The starting design is an antibody Fv directed at a bacterial YjbQ family protein, on which it sits mainly through CDR-H2, CDR-H3 and CDR-L3. Every structure and binding outcome here is computed, and none is measured.

Target: MTILESFNVKTRAKDEWVAVTREVESIVSRSGVREGICVVFVPHTTAAVTINENADPDVPRDVLFALDSISPDRREFRHGEGNSAAHTKTALVGPSLTVIVTGGRLLLGTWQGIWFNEYDGPRTRHVHVRVLGE

Starting design: VH: EVQLVESGGGLVKPGGSLKLSCAASGFTLKNFAMSWVRQTPEKRLEWVAMIGIVGGMEYYPDSVKGRFTISRDNAKNTLYLQMSSLRSEDTAMYYCARVRKKLGFDYWGQGTLVTVSA VL: DIQMTQSPASQSASLGESVTITCLASQTTFNDLAWYQQKPGKSPQLLIYAASKLADGVPSRFSGSGSGTKFSFKISSLQAEDFVSYYCQQQAYLPLTFGGGTKLEIK

Predicted starting complex, target first:
Amino acid sequence: MTILESFNVKTRAKDEWVAVTREVESIVSRSGVREGICVVFVPHTTAAVTINENADPDVPRDVLFALDSISPDRREFRHGEGNSAAHTKTALVGPSLTVIVTGGRLLLGTWQGIWFNEYDGPRTRHVHVRVLGE
Amino acid sequence: EVQLVESGGGLVKPGGSLKLSCAASGFTLKNFAMSWVRQTPEKRLEWVAMIGIVGGMEYYPDSVKGRFTISRDNAKNTLYLQMSSLRSEDTAMYYCARVRKKLGFDYWGQGTLVTVSA
Amino acid sequence: DIQMTQSPASQSASLGESVTITCLASQTTFNDLAWYQQKPGKSPQLLIYAASKLADGVPSRFSGSGSGTKFSFKISSLQAEDFVSYYCQQQAYLPLTFGGGTKLEIK
Repeated sequence: MTILESFNVKTRAKDEWVAVTREVESIVSRSGVREGICVVFVPHTTAAVTINENADPDVPRDVLFALDSISPDRREFRHGEGNSAAHTKTALVGPSLTVIVTGGRLLLGTWQGIWFNEYDGPRTRHVHVRVLGE
Repeated sequence: EVQLVESGGGLVKPGGSLKLSCAASGFTLKNFAMSWVRQTPEKRLEWVAMIGIVGGMEYYPDSVKGRFTISRDNAKNTLYLQMSSLRSEDTAMYYCARVRKKLGFDYWGQGTLVTVSA
Repeated sequence: DIQMTQSPASQSASLGESVTITCLASQTTFNDLAWYQQKPGKSPQLLIYAASKLADGVPSRFSGSGSGTKFSFKISSLQAEDFVSYYCQQQAYLPLTFGGGTKLEIK
């Protein structure tokens, strides 16, 4: 079984994490896949997707702060749009996730959520979800 | 001091609805994940709902999914459980609990009794 | 779903003795396991979190150990107030699940 669905994320800040676990779980549920894999793909070069803690808003805040320390704007950057810090954050995090589907659900730990990562917003962004059954 | 006070329980017929409330004091509700847990007459503890800090992070076991809705009103510092399509097996003492990240439910209310009987 | 098998379901003991209660998980829970005490007519109270860490204000006679699938809860030097019910709970994976409980009775 194979299902491909997509949704948009409207971001409101330059750097922002948006919880998308519910949207992905809904797609898995509609797919009818009981056992398999779910691929979440972000088709952007300045936005990414990750799994991280869903229980404390300080975690996304602290991670965003830490990423700014790792990937600040630098005067040596030559990219004409001036957003190489955002491209670097995207390269570090990555544009896709693969999550196990078992029992008709995503196999996530209790405190894991799926987070859309905006690094060059505000924008309307796209997410693709592919569910592959056994 | 942290306190959780449940209300809204009572006797209801099968198929009926109830809305439980949990008034929180001594902490800011919006900063914590929260949960509802019920205790059956046989003394089994069953988790029935959890809400994360961010909207759209509501979780349920299959036994209540589609019938129960957890929500919160951060301005009122109050947690809710909307129950519908109630069944006799939903008869239990319902507790709200504060979720201590990764570790446990560190504060519980005193509970409110829900009895589902013809 | 992770099934928690708690044993024994009941146990008798005398004041001053030690007892051990066990929970077995059907899949690994890492160390995401909690122990609760419940006095008659009261709500549960957290005793142990992260398998082995005492919650604030919990007497040192209570202890927890284990990881993965096998966990133990021990009460040393039983006091009169300890003869109540105890439950484990895993928090590693949803749905969150509790053990069936152990009622501790005075001999």

Numbering is sequential along each chain, and residues without a heavy-chain or light-chain label belong to the target. CDR-H2 lies against Asn54, Ala55, Pro57 and Trp115, while CDR-L3 follows the loop from Leu107 to Thr110. Heavy-chain Met50, Val99 and Lys102 gather around Trp111, and salt bridges reach Arg22, Glu53 and Arg105.

## Mutant 1

By the model's reckoning, heavy-chain Gly52Met gives a stronger binder than the starting design. Glycine makes no lasting contact, whereas methionine reaches Asn54, Thr110 and Trp111, probably filling empty space. Nearby, heavy-chain Gly56 gains a backbone hydrogen bond to Arg22, and heavy-chain Tyr59 loses its bond to Asn54. The edit is kept.

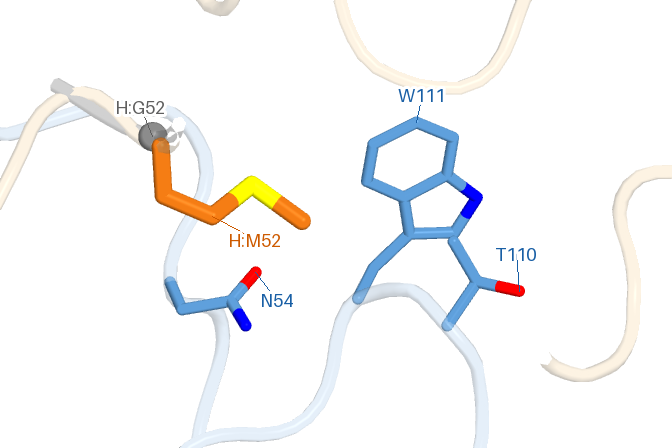
Heavy-chain Gly52Met, with the old residue in gray, the new side chain in orange and target Asn54, Thr110 and Trp111 in blue. The close-ups each come from a single predicted structure, whose polar contacts are dashed; a bond that most other predictions lack is treated as absent in the text.

## Mutant 2

Introduced into the best design so far, heavy-chain Ile53Thr is a predicted improvement for binding. Threonine retains isoleucine's contacts with Ala55 and Pro57 and adds a hydrogen bond to the Asn54 backbone. Its hydroxyl appears to suit the exposed main chain of this loop, and the edit is carried forward.

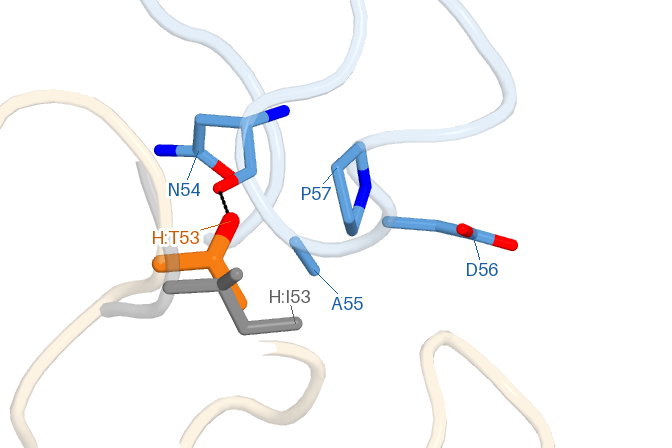
Heavy-chain Ile53Thr beside target Asn54, Ala55, Asp56 and Pro57.

## Mutant 3

Where heavy-chain Thr53Val and Tyr59Phe and light-chain Ala92Leu are made, computed affinity falls sharply. Valine has threonine's shape but cannot donate the hydrogen bond to Asn54. The phenylalanine loses tyrosine's faint contacts, while the leucine preserves the backbone bonds to Thr110. The missing threonine hydroxyl may contribute, but the contacts do not fully explain so large a drop. None of the edits is kept.

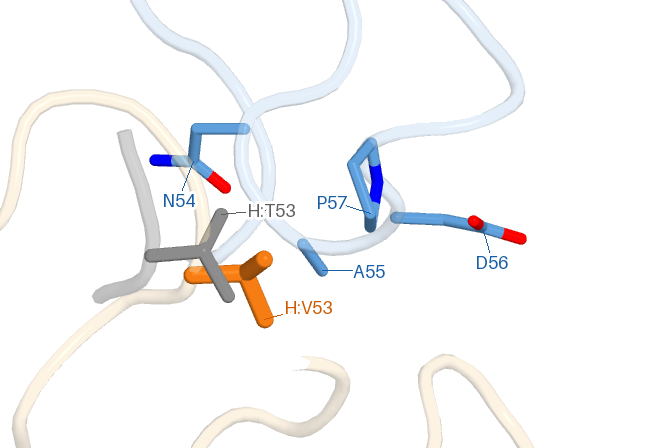
Heavy-chain Thr53Val beside target Asn54 through Pro57.

## Mutant 4

With heavy-chain Gly55Gln and Lys101Pro and light-chain Leu94Thr, modelled binding improves. Glycine offers only a backbone bond to Arg22. Glutamine adds hydrogen bonds to Glu23 and the backbones of Ala19, Thr21 and Arg22, and rests against Ala19, Val20 and Arg22. The proline gives up lysine's salt bridge to Glu53 and lies against Ala55 and Trp111, while the threonine trades packing at Thr110 for a backbone bond. The glutamine network is a plausible source of the gain, though it is not isolated. All three edits are kept.

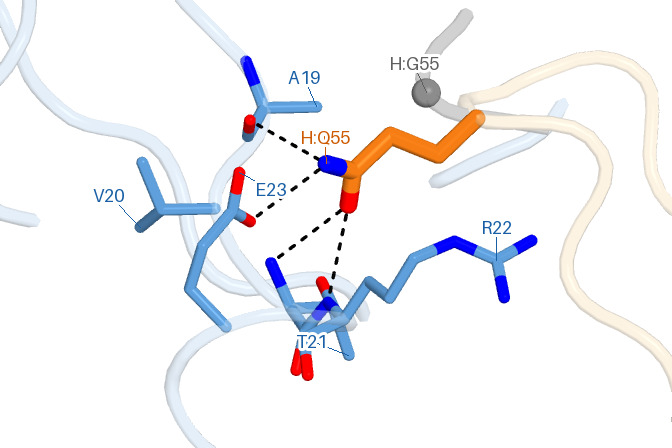
Heavy-chain Gly55Gln beside target Ala19 through Glu23.

## Mutant 5

As a result of heavy-chain Gly56Asp and Val99Ala, predicted affinity is essentially neither gained nor lost. Aspartate maintains the backbone bond to Arg22. The shorter alanine only grazes Trp111, but heavy-chain Ala33 now meets that ring, perhaps compensating. Neither edit is adopted.

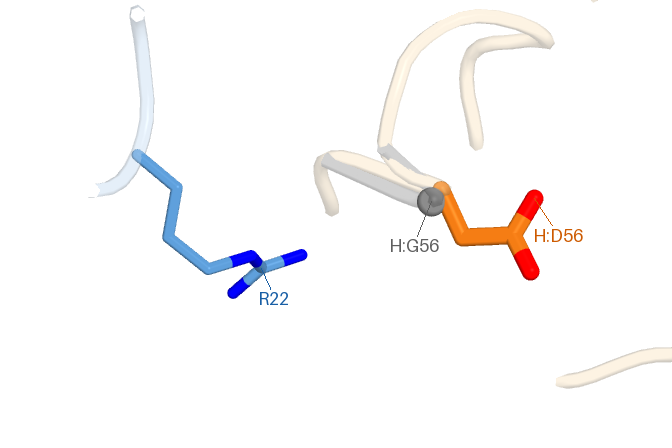
Heavy-chain Gly56Asp beside target Arg22.

## Mutant 6

If light-chain Gln91His is made, the Fv is expected to bind about equally well. Histidine keeps the backbone bond to Thr110 and replaces glutamine's packing against Trp111 with a hydrogen bond, apparently an even exchange. The best design so far is unchanged.

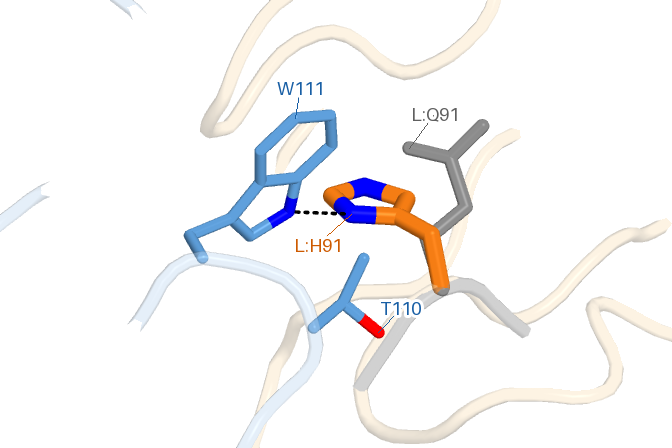
Light-chain Gln91His beside target Thr110 and Trp111.

## Mutant 7

By the model's reckoning, heavy-chain Gly56Asp alone gives about as good a binder as the best design so far. The backbone bond to Arg22 persists, and the new carboxylate forms no salt bridge with that arginine, which may explain the lack of benefit. The edit is set aside.

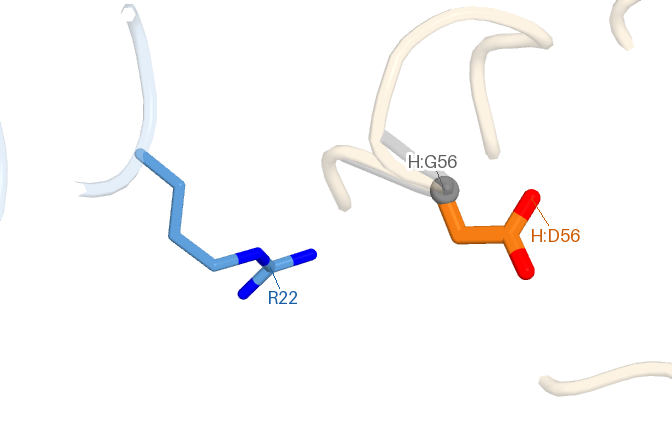
Heavy-chain Gly56Asp with target Arg22.

## Mutant 8

Introduced together, heavy-chain Pro101Phe and light-chain Tyr93Glu are a major setback for predicted binding. The phenylalanine still meets Trp111, and touches Glu53 instead of Ala55. Glutamate loses the tyrosine's contacts with Leu107, Leu108 and Gly109, along with its backbone bond to Thr110. A charged group probably suits this nonpolar stretch poorly, although either edit could contribute. Both are discarded.

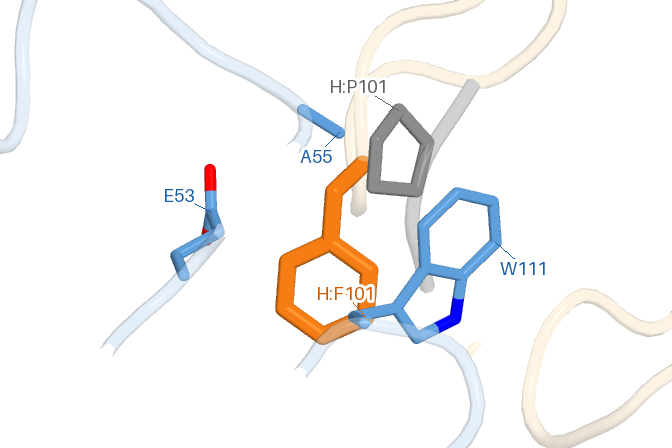
Heavy-chain Pro101Phe beside target Glu53, Ala55 and Trp111.

## Mutant 9

Where heavy-chain Val54Ala and light-chain Gln91His are made, computed affinity climbs. Alanine keeps valine's contacts with Asn54 and Trp115 and adds a backbone-to-backbone hydrogen bond with Asn54, suggesting that a smaller side chain lets the loops draw closer. Histidine retains glutamine's contacts and adds hydrogen bonding to Trp111. Because the histidine is neutral by itself, the gain likely depends on the alanine, alone or in combination. Both are carried forward.

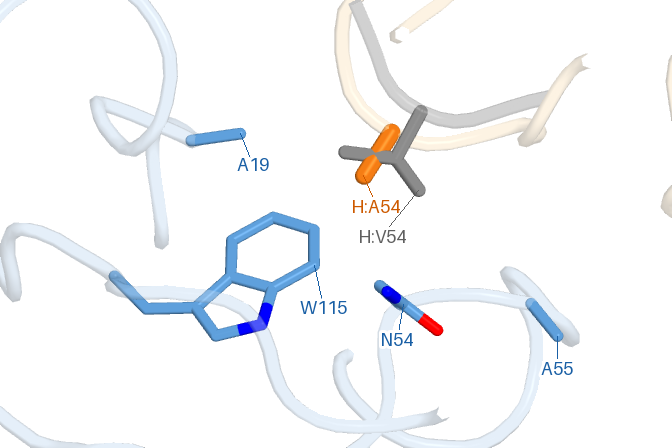
Heavy-chain Val54Ala beside target Ala19, Asn54, Ala55 and Trp115.

## Mutant 10

With heavy-chain Met52Gln, Gln55Asn and Met57Leu, modelled binding suffers badly. The new glutamine hydrogen-bonds to Asn54 and Thr110 but lacks methionine's contact with Trp111. The asparagine side chain still bonds to Ala19, yet seems too short to reproduce the bonds to Thr21, Arg22 and Glu23. Leucine adds a contact with Thr21, evidently too little to compensate. The edits are dropped.

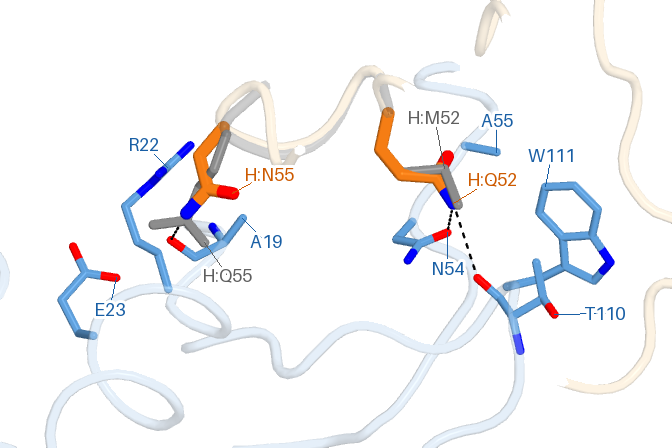
Heavy-chain Gln55Asn and Met52Gln among target Ala19, Arg22, Glu23, Asn54, Thr110 and Trp111.

## Mutant 11

As a result of heavy-chain Gly56Asn, predicted affinity hardly moves. Like glycine and aspartate, asparagine makes just the backbone bond to Arg22, so the side chain seems to matter little. The glycine stays.

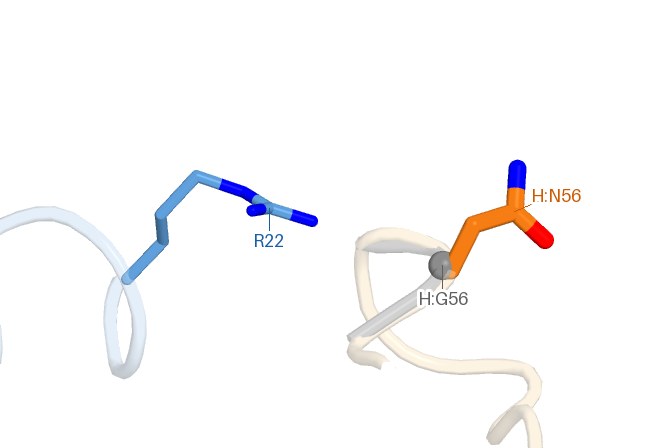
Heavy-chain Gly56Asn beside target Arg22.

## Mutant 12

If heavy-chain Ala54Leu and light-chain Tyr93Thr and Leu96Gly are made, the Fv is expected to bind far worse. The mutant cannot be placed reliably on the target, so there are no new contacts to explain the result. Leucine might crowd the approach to Asn54, and threonine lacks the ring that covers Leu107 through Gly109, but both explanations are conjecture. Nothing is retained.

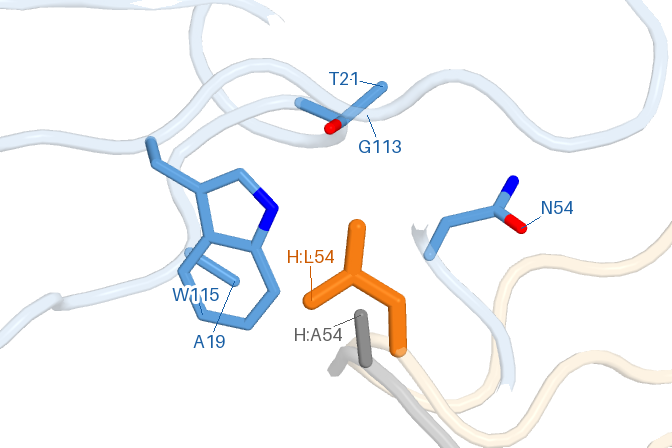
Heavy-chain Ala54Leu with target Ala19, Thr21, Asn54, Gly113 and Trp115.

## Mutant 13

By the model's reckoning, heavy-chain Gln55Phe gives a much weaker binder than the best design so far. Phenylalanine has no amide to sustain the hydrogen bonds along Ala19 through Glu23, and it finds no stable contact of its own. Neighbouring heavy-chain Ala54 also loses its hold on Asn54. This single edit suggests that the glutamine anchors the surrounding loop, and the glutamine stays.

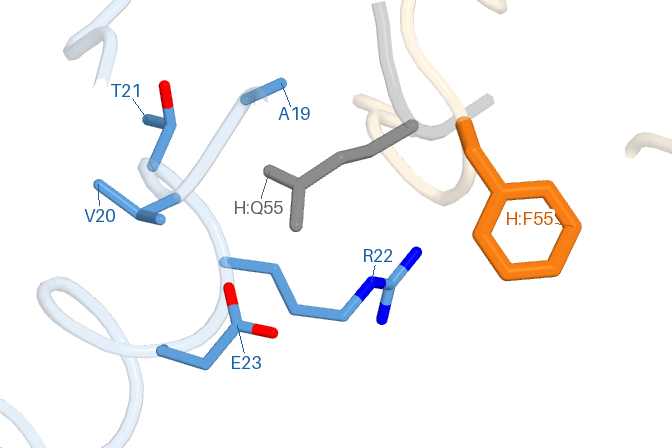
Heavy-chain Gln55Phe with target Ala19 through Glu23.

## Mutant 14

Introduced together, heavy-chain Gly56Ser and Val99Lys are a setback for predicted binding. Serine keeps the backbone bond to Arg22, and lysine, like valine, touches Trp111, but light-chain His91 no longer packs against that ring. Since other replacements of this glycine are neutral, the likelier cause is the long, charged lysine beside the tryptophan. Neither edit is kept.

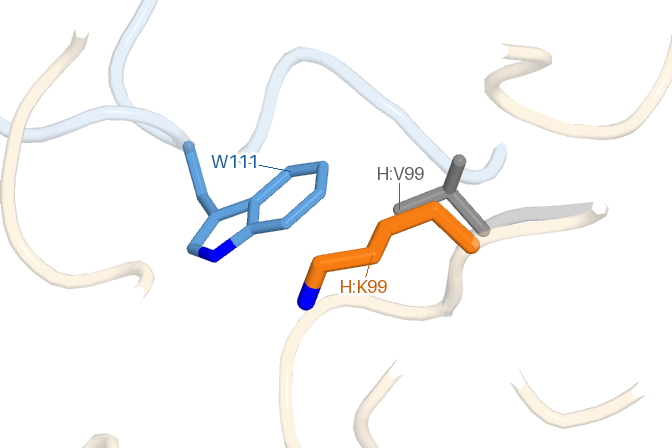
Heavy-chain Val99Lys beside target Trp111.

## Mutant 15

Where heavy-chain Asn31Gly, Phe32Leu and Gln55Leu are made, computed affinity drops steeply. The CDR-H1 edits loosen the contact with Pro57 and remove a marginal one with Ala55. The leucine replacing glutamine touches Ala19 and Trp115 but makes none of its hydrogen bonds. That fits a need for a polar side chain there, though the effects cannot be separated. All are discarded.

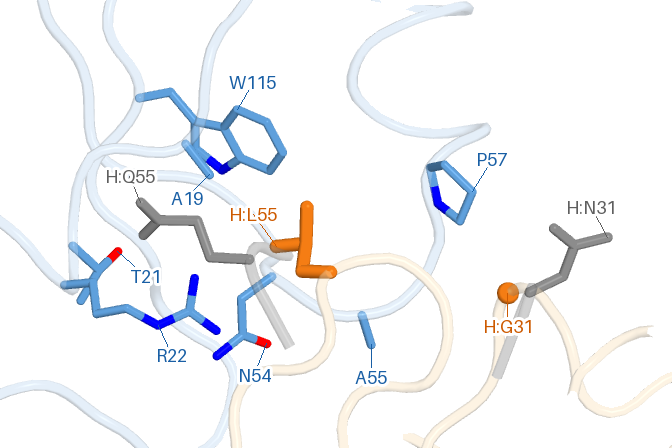
Heavy-chain Gln55Leu and Asn31Gly among target Ala19, Thr21, Arg22, Asn54, Ala55, Pro57 and Trp115.

## Mutant 16

With heavy-chain Ala54Ser and light-chain Tyr93Asn and Leu96Ala, modelled binding suffers greatly. Serine reproduces the contacts with Asn54 and Trp115, and shortening the leucine removes only a glancing contact with Thr110. Asparagine keeps the backbone bond to Thr110 but leaves Leu107, Leu108 and Gly109 uncovered, making the lost aromatic ring the leading suspect. Light-chain His91 also loses its side-chain bond to Trp111. The edits are not kept.

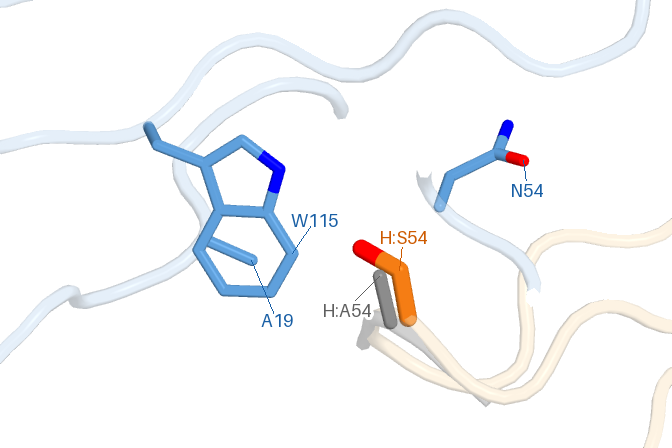
Heavy-chain Ala54Ser beside target Ala19, Asn54 and Trp115.

## The resulting design

The best design overall is mutant 9, which has a confidently modelled interface and is predicted to bind far better than the start. It carries heavy-chain Gly52Met, Ile53Thr, Val54Ala, Gly55Gln and Lys101Pro, with light-chain Gln91His and Leu94Thr.

Final design: VH: EVQLVESGGGLVKPGGSLKLSCAASGFTLKNFAMSWVRQTPEKRLEWVAMIMTAQGMEYYPDSVKGRFTISRDNAKNTLYLQMSSLRSEDTAMYYCARVRPKLGFDYWGQGTLVTVSA VL: DIQMTQSPASQSASLGESVTITCLASQTTFNDLAWYQQKPGKSPQLLIYAASKLADGVPSRFSGSGSGTKFSFKISSLQAEDFVSYYCQQHAYTPLTFGGGTKLEIK

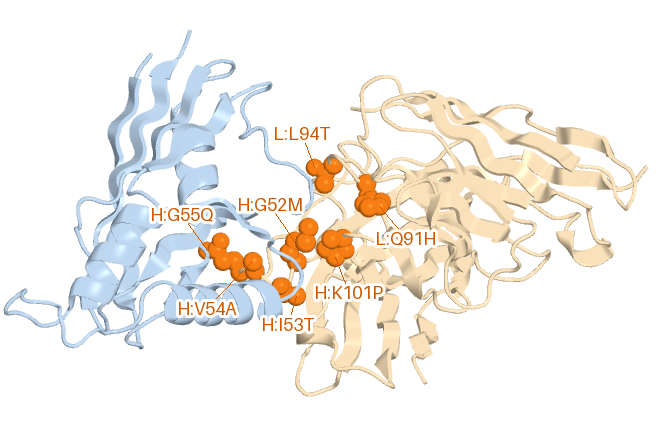
The final complex, with the target in pale blue, the binder in pale orange and the side chains that differ from the start as orange spheres.

## What the target wants

The predictions favor close packing and hydrogen bonds to the target's backbone; the starting salt bridges are absent from the final interface. In the heavy chain, they favor methionine at 52 to span Asn54, Thr110 and Trp111, threonine at 53 to bond to the Asn54 loop, a small residue such as alanine at 54, and glutamine at 55 to engage Ala19 through Glu23. Nonpolar heavy-chain Met50, Val99 and Pro101 flank Trp111. In the light chain, the favored arrangement has tyrosine at 93 over Leu107 through Gly109, with backbone bonds from positions 91 to 94 holding Thr110.

Heavy-chain position 56 tolerates aspartate or asparagine without predicted benefit. The clearest change to avoid is replacing heavy-chain Gln55 with a bulky hydrophobic residue. Evidence from combined edits also argues against shortening that glutamine, removing the ring of light-chain Tyr93 or the hydroxyl of heavy-chain Thr53, and placing lysine at heavy-chain position 99.